Editing a nanobody against a Bacteroidota nucleotidyltransferase domain

The target is a nucleotidyltransferase domain-containing protein from Bacteroidota, possibly one domain of a larger chain.

Target sequence: MDTATREYLLAKKEKVSKQFKKVMQELYGERLAKVILYGSYARGDFHEESDIDFLVVLNDESINTFREVKFVNEQINKIVLEWSMAISFVPMNIKRFEKAKTPLLHFIRKEGKIL

Starting nanobody (VHH): DVQLVESGGGLVQAGGSLRLSCAASGFTFSSYYMYWGRQAPGKGREWVSGIGPDGGDTAYASSVKGRFTISRDNAKNTLYLQMNNLKPEDTALYYCVKGPTGYFDSYGRYVNRAYWGQGTQVTVSS

Predicted structure:
């Protein structure tokens, strides 16, 4: 990937990340604990087809992933269309985020960037 | 495999008209929202217009509303954009877009992605 394309994608990632956080704050309000950017855009080894990976940590004691996807899907679609970037969405309650020892959470704790 | 092939671009004077077409294959065309996007030189991609699976739910960016008309023919798997009263700022590479559509990947993440064609160039001279 050439330098101009890389710089363009990095600038777009910054704008998408800000808009994604704002949309999550509007949808979730007090339920939202944090939004974390992880994966290739957090590490810097992204390519043109890479997703922007977001972990959305919620203050809820428990969550249903399909219900959260249904809740946010329309707004995520608008961001994807506006910016032409694929977005991955992973919701998680705060207790699981703090305590679980999964491979995904290992990488997020290492490379993740709180937005 | 998803294939989106745009055509109908070209050079036109300001105030003129063009009709873009997109031939779609590799998916059930009539089941998806379809869109037109564009990219001007040195700028990012922007959304232009969208249309629902049955030909309803049309929407337009404010910069093209009243001048552009999106349509589809599900029997021919074809998406259209009628562009009237073209302006120099409409100069761009125009893309046919499938989706966006969400899916769960092998890691359980919900991924939302749109598919873009190769584009057709529209150049509007003053």
């Amino acid at each position: 990937m050439d330098t101009a394309t890389r710089e363009y994608l990095l600038a777009k990632k910054e704008k998408v990340s800000k808009q994604f956080k704002k949309v999550m704050q509007e949808l979730y309000g007090e339920r939202l604990a944090k939004v974390i950017l992880y994966g290739s855009y957090a590490r810097g080894d992204f390519h043109e087809e890479s997703d922007i990976d977001f972990l959305v940590v919620l203050n809820d004691e428990s969550i249903n992933t399909f219900r959260e996807v249904k809740f946010v899907n329309e707004q995520i679609n608008k961001i994807v269309l506006e910016w032409s970037m694929a977005i991955s969405f992973v919701p998680m309650n705060i207790k699981r985020f703090e305590k679980a020892k999964t491979p995904l959470l290992h990488f997020i704790r290492k490379e993740g960037k709180i937005l | 495999d998803v294939q989106l092939v745009e055509s109908g671009g070209g050079l036109v004077q300001a105030g003129g008209s063009l009709r873009l077409s997109c031939a779609a294959s590799g998916f059930t065309f009539s089941s998806y929202y379809m869109y037109w996007g564009r990219q001007a030189p040195g700028k990012g991609r922007e959304w232009v217009s969208g249309i629902g699976p049955d030909g309803g739910d049309t929407a337009y960016a404010s910069s093209v509303k009243g001048r552009f008309t999106i349509s589809r023919d599900n029997a021919k798997n074809t998406l259209y954009l009628q562009m009237n009263n073209l302006k120099p700022e409409d100069t761009a590479l125009y893309y046919c877009v499938k989706g966006p559509t969400g899916y769960f990947d092998s890691y359980g993440r919900y991924v939302n992605r749109a598919y873009w064609g190769q584009g057709t160039q529209v150049t509007v001279s003053s």

The site combines a helical face (T65, V69, N73, I76, N77, V80, L81), a strand from I87 to V90, the loop residues S84 and A86, and an acidic patch of E49, D51 and D53. The binder's CDR3 lies along the strand, with Y110 and N112 forming backbone hydrogen bonds to target F89 and I87. Numbering is sequential along each chain and follows no antibody scheme. All structures and binding effects here, however plausible, are computed rather than measured.

Each mutant is built on the baseline, the best design so far, and compared with it.

Mutant 1. Y110L is predicted to be severely damaging. The binder's tyrosine rests against target V69 and N73 and hydrogen-bonds to N73. Leucine has neither ring nor hydroxyl, which may be why no reliable pose emerges.

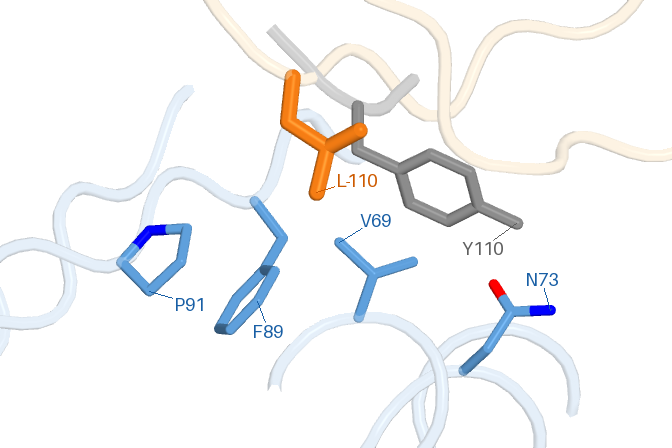
Y110L beside target V69, N73 and F89, with the old side chain gray, the new one orange and target residues blue. The close-ups each come from a single predicted structure, whose polar contacts are dashed; the discussion ignores those that don't recur across predictions.

Mutant 2. Y35F reduces predicted binding. In the baseline this CDR1 tyrosine touches target L81. Phenylalanine keeps the ring, yet the binder's placement becomes uncertain. The hydroxyl seems to matter, though the L81 contact does not explain how.

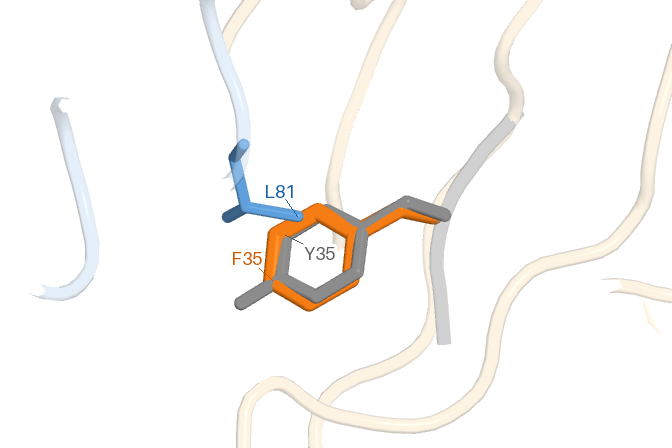
Y35F next to target L81.

Mutant 3. G99R with N112Q is predicted to be tolerated, with no clear gain. Binder G99 only grazes target L81, whereas arginine forms a salt bridge with target E74. Glutamine keeps the asparagine's hydrogen bonds to target N73, N77 and I87 and adds one to the N73 backbone. The contacts do not explain why these additions bring no benefit, and neither edit is kept.

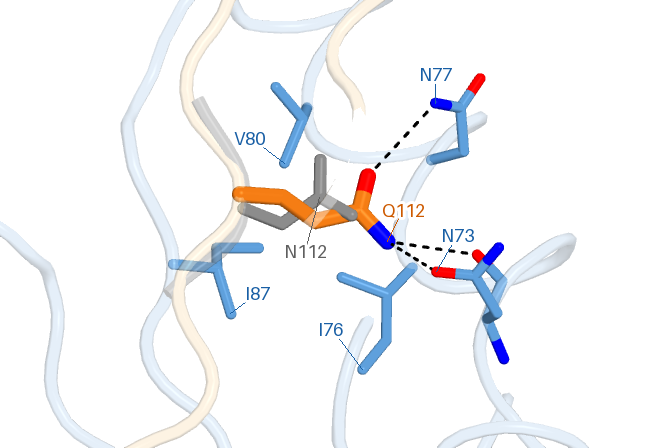
N112Q among target N73, I76, N77 and I87.

Mutant 4. Y110V with V111I is predicted to diminish binding sharply. Valine removes the ring lying on target V69 and N73, while isoleucine enlarges the side chain against target S88. The complex cannot be modelled with confidence. Given mutant 1, losing the tyrosine could suffice, so the effect of V111I remains unknown.

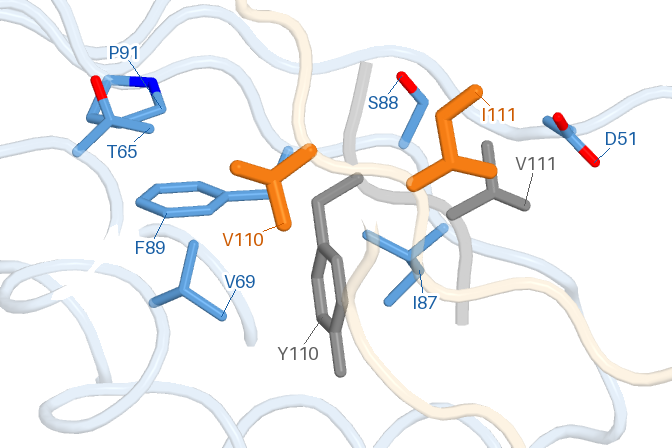
Y110V and V111I near target V69, S88 and F89.

Mutant 5. With R109S, predicted binding is greatly reduced. The binder's arginine forms a salt bridge with target D53 and lies against V90. Serine is short and neutral, so it probably supplies neither interaction, and no dependable pose is found.

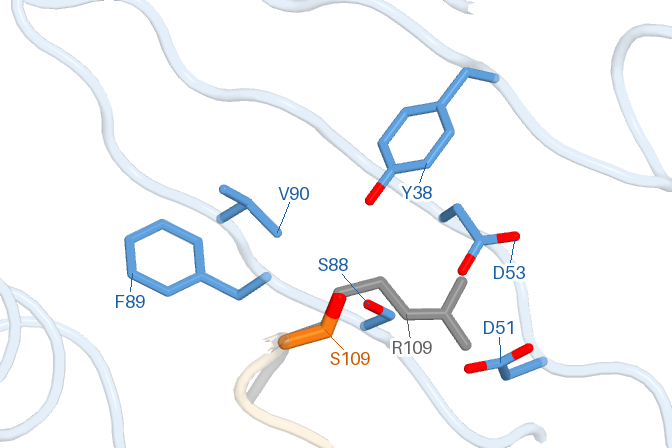
R109S facing target D51, D53 and V90.

Mutant 6. Y110G is predicted to be very damaging. Glycine could in principle keep the backbone bond to target F89, but it offers no side chain to V69 or N73 and may loosen CDR3. The binding mode is unresolved.

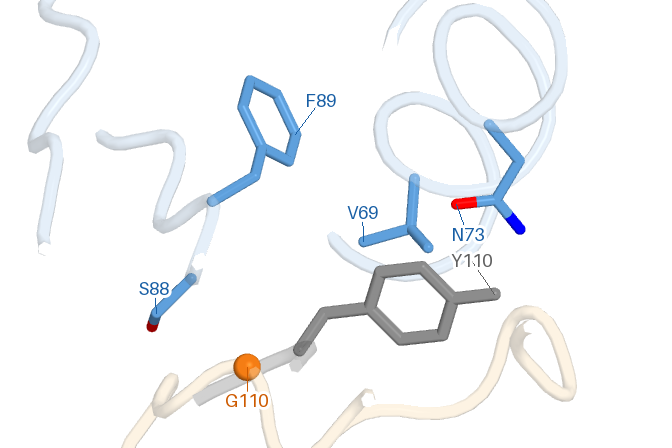
Y110G with target V69, N73 and F89.

Mutant 7. G99D is predicted to diminish binding. The glycine has only marginal contact with target L81, so little is lost directly, yet the mutant has no trustworthy pose. Since the larger arginine is accepted in mutant 3, albeit with a second edit, negative charge is a likelier problem than size.

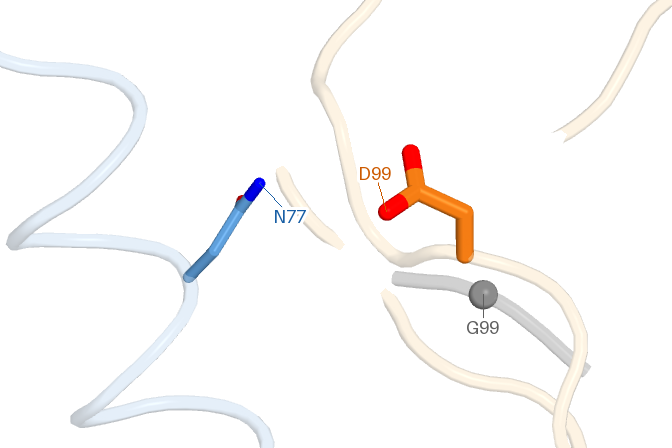
G99D near target N77.

Mutant 8. F104Y with N112P reduces predicted binding heavily. Binder F104 touches target F66, and N112 bonds to target N73, N77 and the I87 backbone. Proline lacks a backbone NH and a polar side chain, so it plausibly disrupts this pairing. The pose is uncertain, and the two edits cannot be separated.

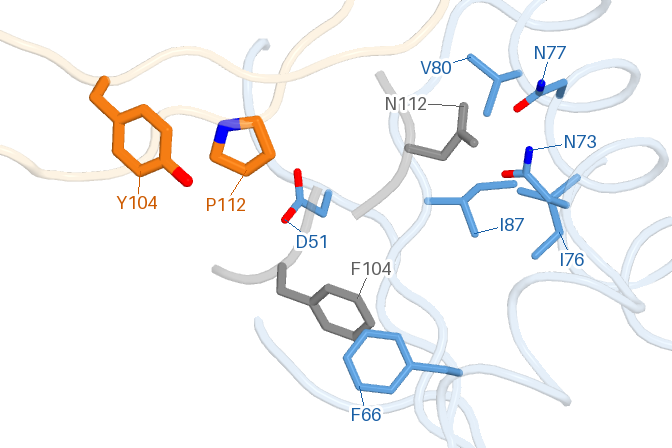
N112P and F104Y laid onto the baseline pose, near target F66, N73, N77 and I87.

Mutant 9. Y110A with R113F is predicted to be strongly damaging. Alanine strips away the tyrosine ring, and phenylalanine replaces an arginine that bonds to the target's E49 backbone and touches A86. No convincing complex results. The earlier edits at binder position 110 suggest that Y110A alone could account for this.

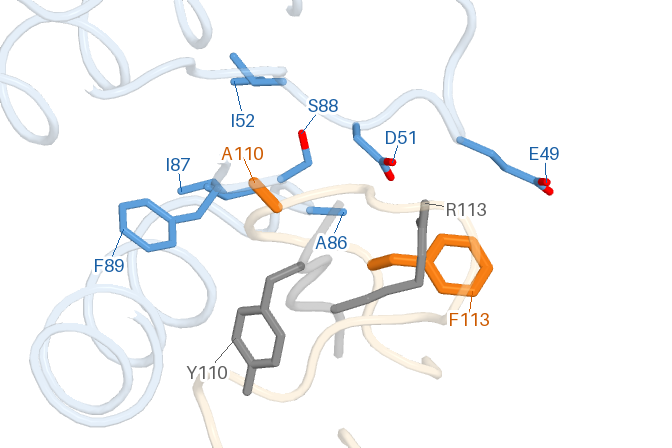
Y110A and R113F superimposed on the baseline pose, by target E49, A86 and F89.

Mutant 10. N112I is predicted to boost binding. The asparagine's hydrogen bonds to target N73 and N77 give way to packing against I76, N77 and V80, while the backbone bond to I87 survives. Binder Y110 loses its packing against N73. Covering the hydrophobic I76 and V80 appears to be worth more than the polar contacts surrendered. This mutant becomes the baseline.

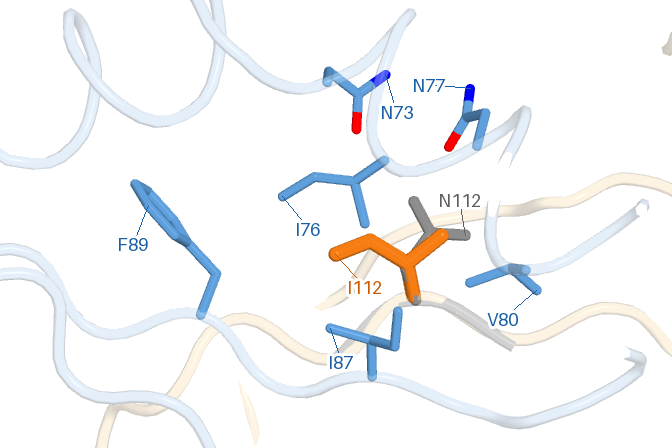
N112I among target I76, N77, V80 and I87.

Mutant 11. For R109Y with Y110R, predicted binding falls steeply. The pair removes the positive charge facing target D53 and puts one where the ring meets target V69. No pose is credible. CDR3 has the same composition as before, which suggests that charge and ring each need their own place.

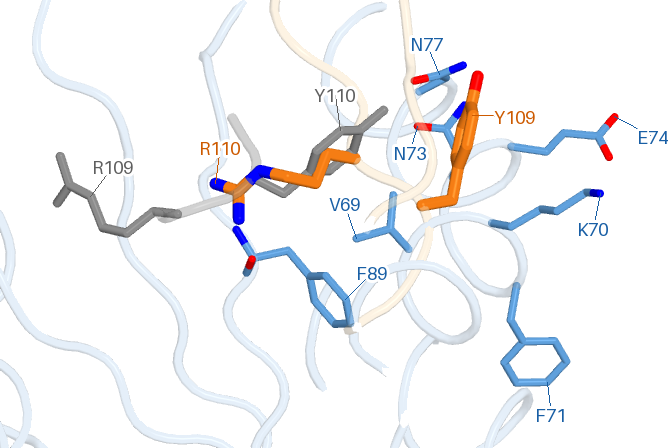
R109Y and Y110R laid onto the baseline pose, with target V69, N73, E74 and F89.

Mutant 12. V111Y with I112H is predicted to be highly damaging. Binder V111 sits against target S88, and I112 against I76, N77 and V80. Tyrosine may crowd the strand, and the polar histidine may suit the hydrophobic patch poorly, but without a reliable pose neither can be singled out.

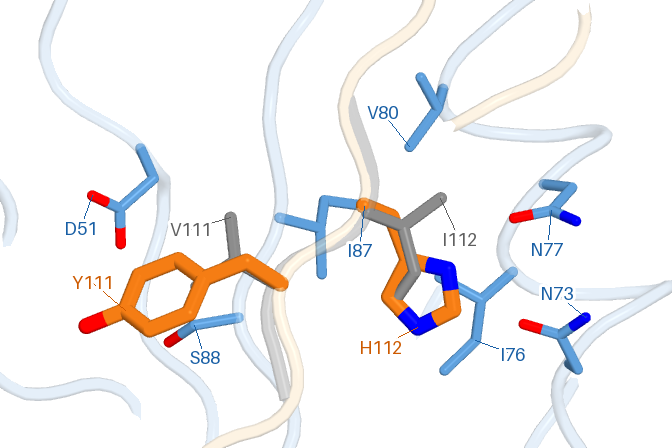
I112H and V111Y near target I76, V80 and S88.

Mutant 13. A114W greatly reduces predicted binding. The binder's alanine just brushes target V80, and with tryptophan the binder is no longer placed confidently. The large indole may not fit among its present neighbours.

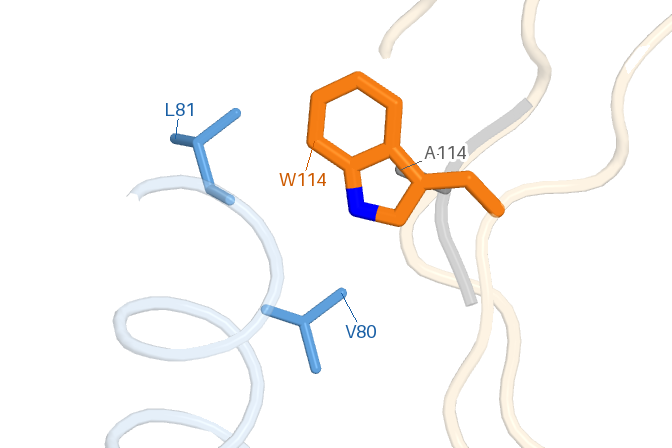
A114W beside target V80 and L81.

Mutant 14. P100S with I112L is predicted to be damaging. Serine trades the proline's packing against target N77, V80 and L81 for a backbone hydrogen bond to N77. Leucine keeps I76 and N77 but also lets go of V80. Elsewhere, binder R109 gains target Y38 and R113 gains a salt bridge to D51, while binder W47 and V111 lose L81 and S88. Thinner hydrophobic cover on the helix is a plausible cause, and either edit could contribute.

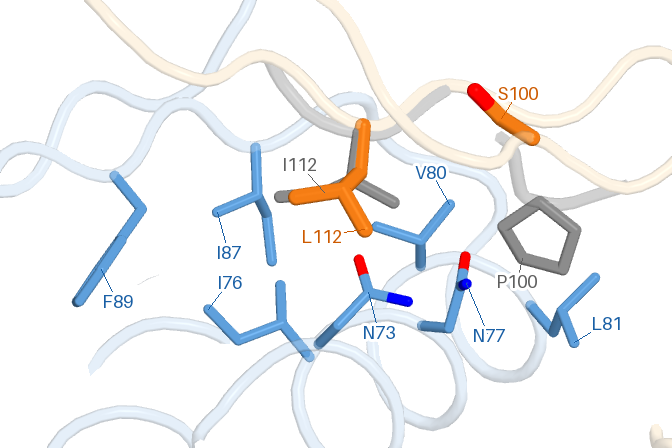
I112L and P100S against target I76, N77, V80 and L81.

Mutant 15. With I112E, predicted binding is reduced. Glutamate still lies against target I76, N77 and V80 and adds a hydrogen bond to N77, as does the binder's P100 backbone. Binder Y110 exchanges its hydrogen bond to N73 for packing, and F104 loses target T65. The cost of placing a charge against hydrophobic residues probably outweighs the new bonds.

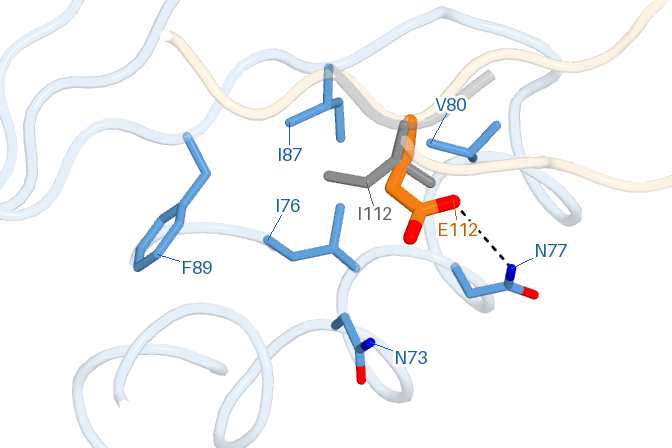
I112E among target N73, I76, N77 and V80.

Mutant 16. Y35R with A114W is predicted to be advantageous. Binder position 35 leaves target L81 and hydrogen-bonds to S84. The tryptophan covers L81 and S84 and bonds to the backbone of V80, which alanine hardly reached. Binder Y33 gains L81, P100 bonds to N77 and R109 adds a salt bridge to D51, while binder W47 and W116 lose L81 and S84. Only Y35R separates this design from mutant 13, so replacing the tyrosine may free room for the indole. Y35R is untested alone, and both edits join the baseline.

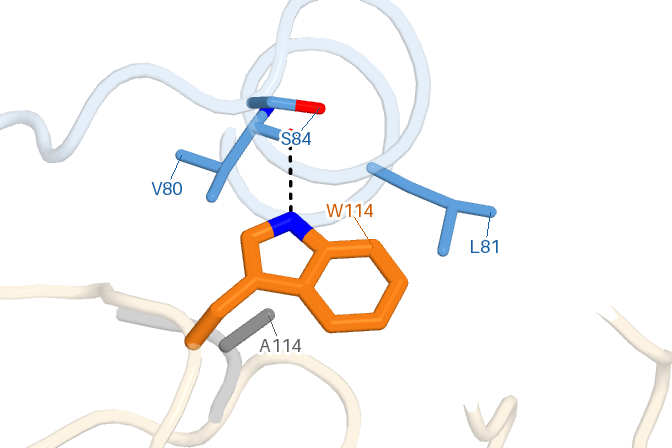
A114W with target V80, L81 and S84.

Mutant 17. T101S with R109K improves predicted binding. Lysine keeps the salt bridges to target D51 and D53 and the contact with V90, and it adds packing against S88. Serine, like threonine, scarcely meets target N77. The visible change is at the lysine, but neither edit is isolated, and both are carried forward.

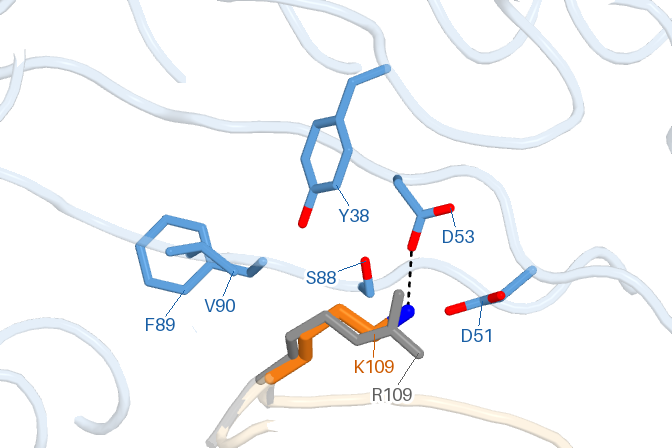
R109K facing target D51, D53, S88 and V90.

The best design is mutant 17, which carries Y35R, T101S, R109K, N112I and A114W. Its predicted binding is far better than that of the start, and its interface is modelled with confidence.

Final sequence: DVQLVESGGGLVQAGGSLRLSCAASGFTFSSYYMRWGRQAPGKGREWVSGIGPDGGDTAYASSVKGRFTISRDNAKNTLYLQMNNLKPEDTALYYCVKGPSGYFDSYGKYVIRWYWGQGTQVTVSS

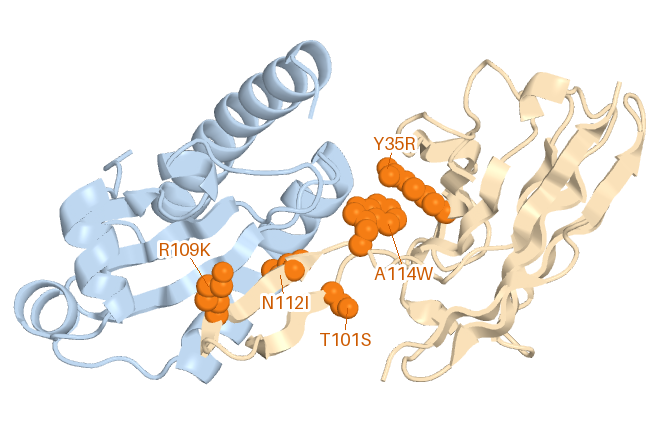
The final complex, with the target pale blue, the binder pale orange and side chains that differ from the start as orange spheres.

The predictions favor a CDR3 that pairs with the target strand through the backbones of binder positions 110 and 112. Position 109 suits a long, positive side chain directed at target D51 and D53. Position 110 is best left as tyrosine against target V69 and N73, since every mutant replacing it fares far worse.

On the helix, they favor hydrophobic cover: binder I112 over target I76 and V80, and binder P100 over V80 and L81. Tryptophan at 114 extends that cover to target L81 and S84, but helps only alongside R35.

They disfavor a short, neutral residue at binder position 109, acids at 99 or 112, phenylalanine at 35, and W114 while Y35 remains. Proline, histidine or leucine at 112 and serine at 100 are also suspect, though each appears only in a paired edit. Extra hydrogen bonds or salt bridges do not by themselves improve predicted binding, particularly when they come at the expense of nonpolar cover on the helix.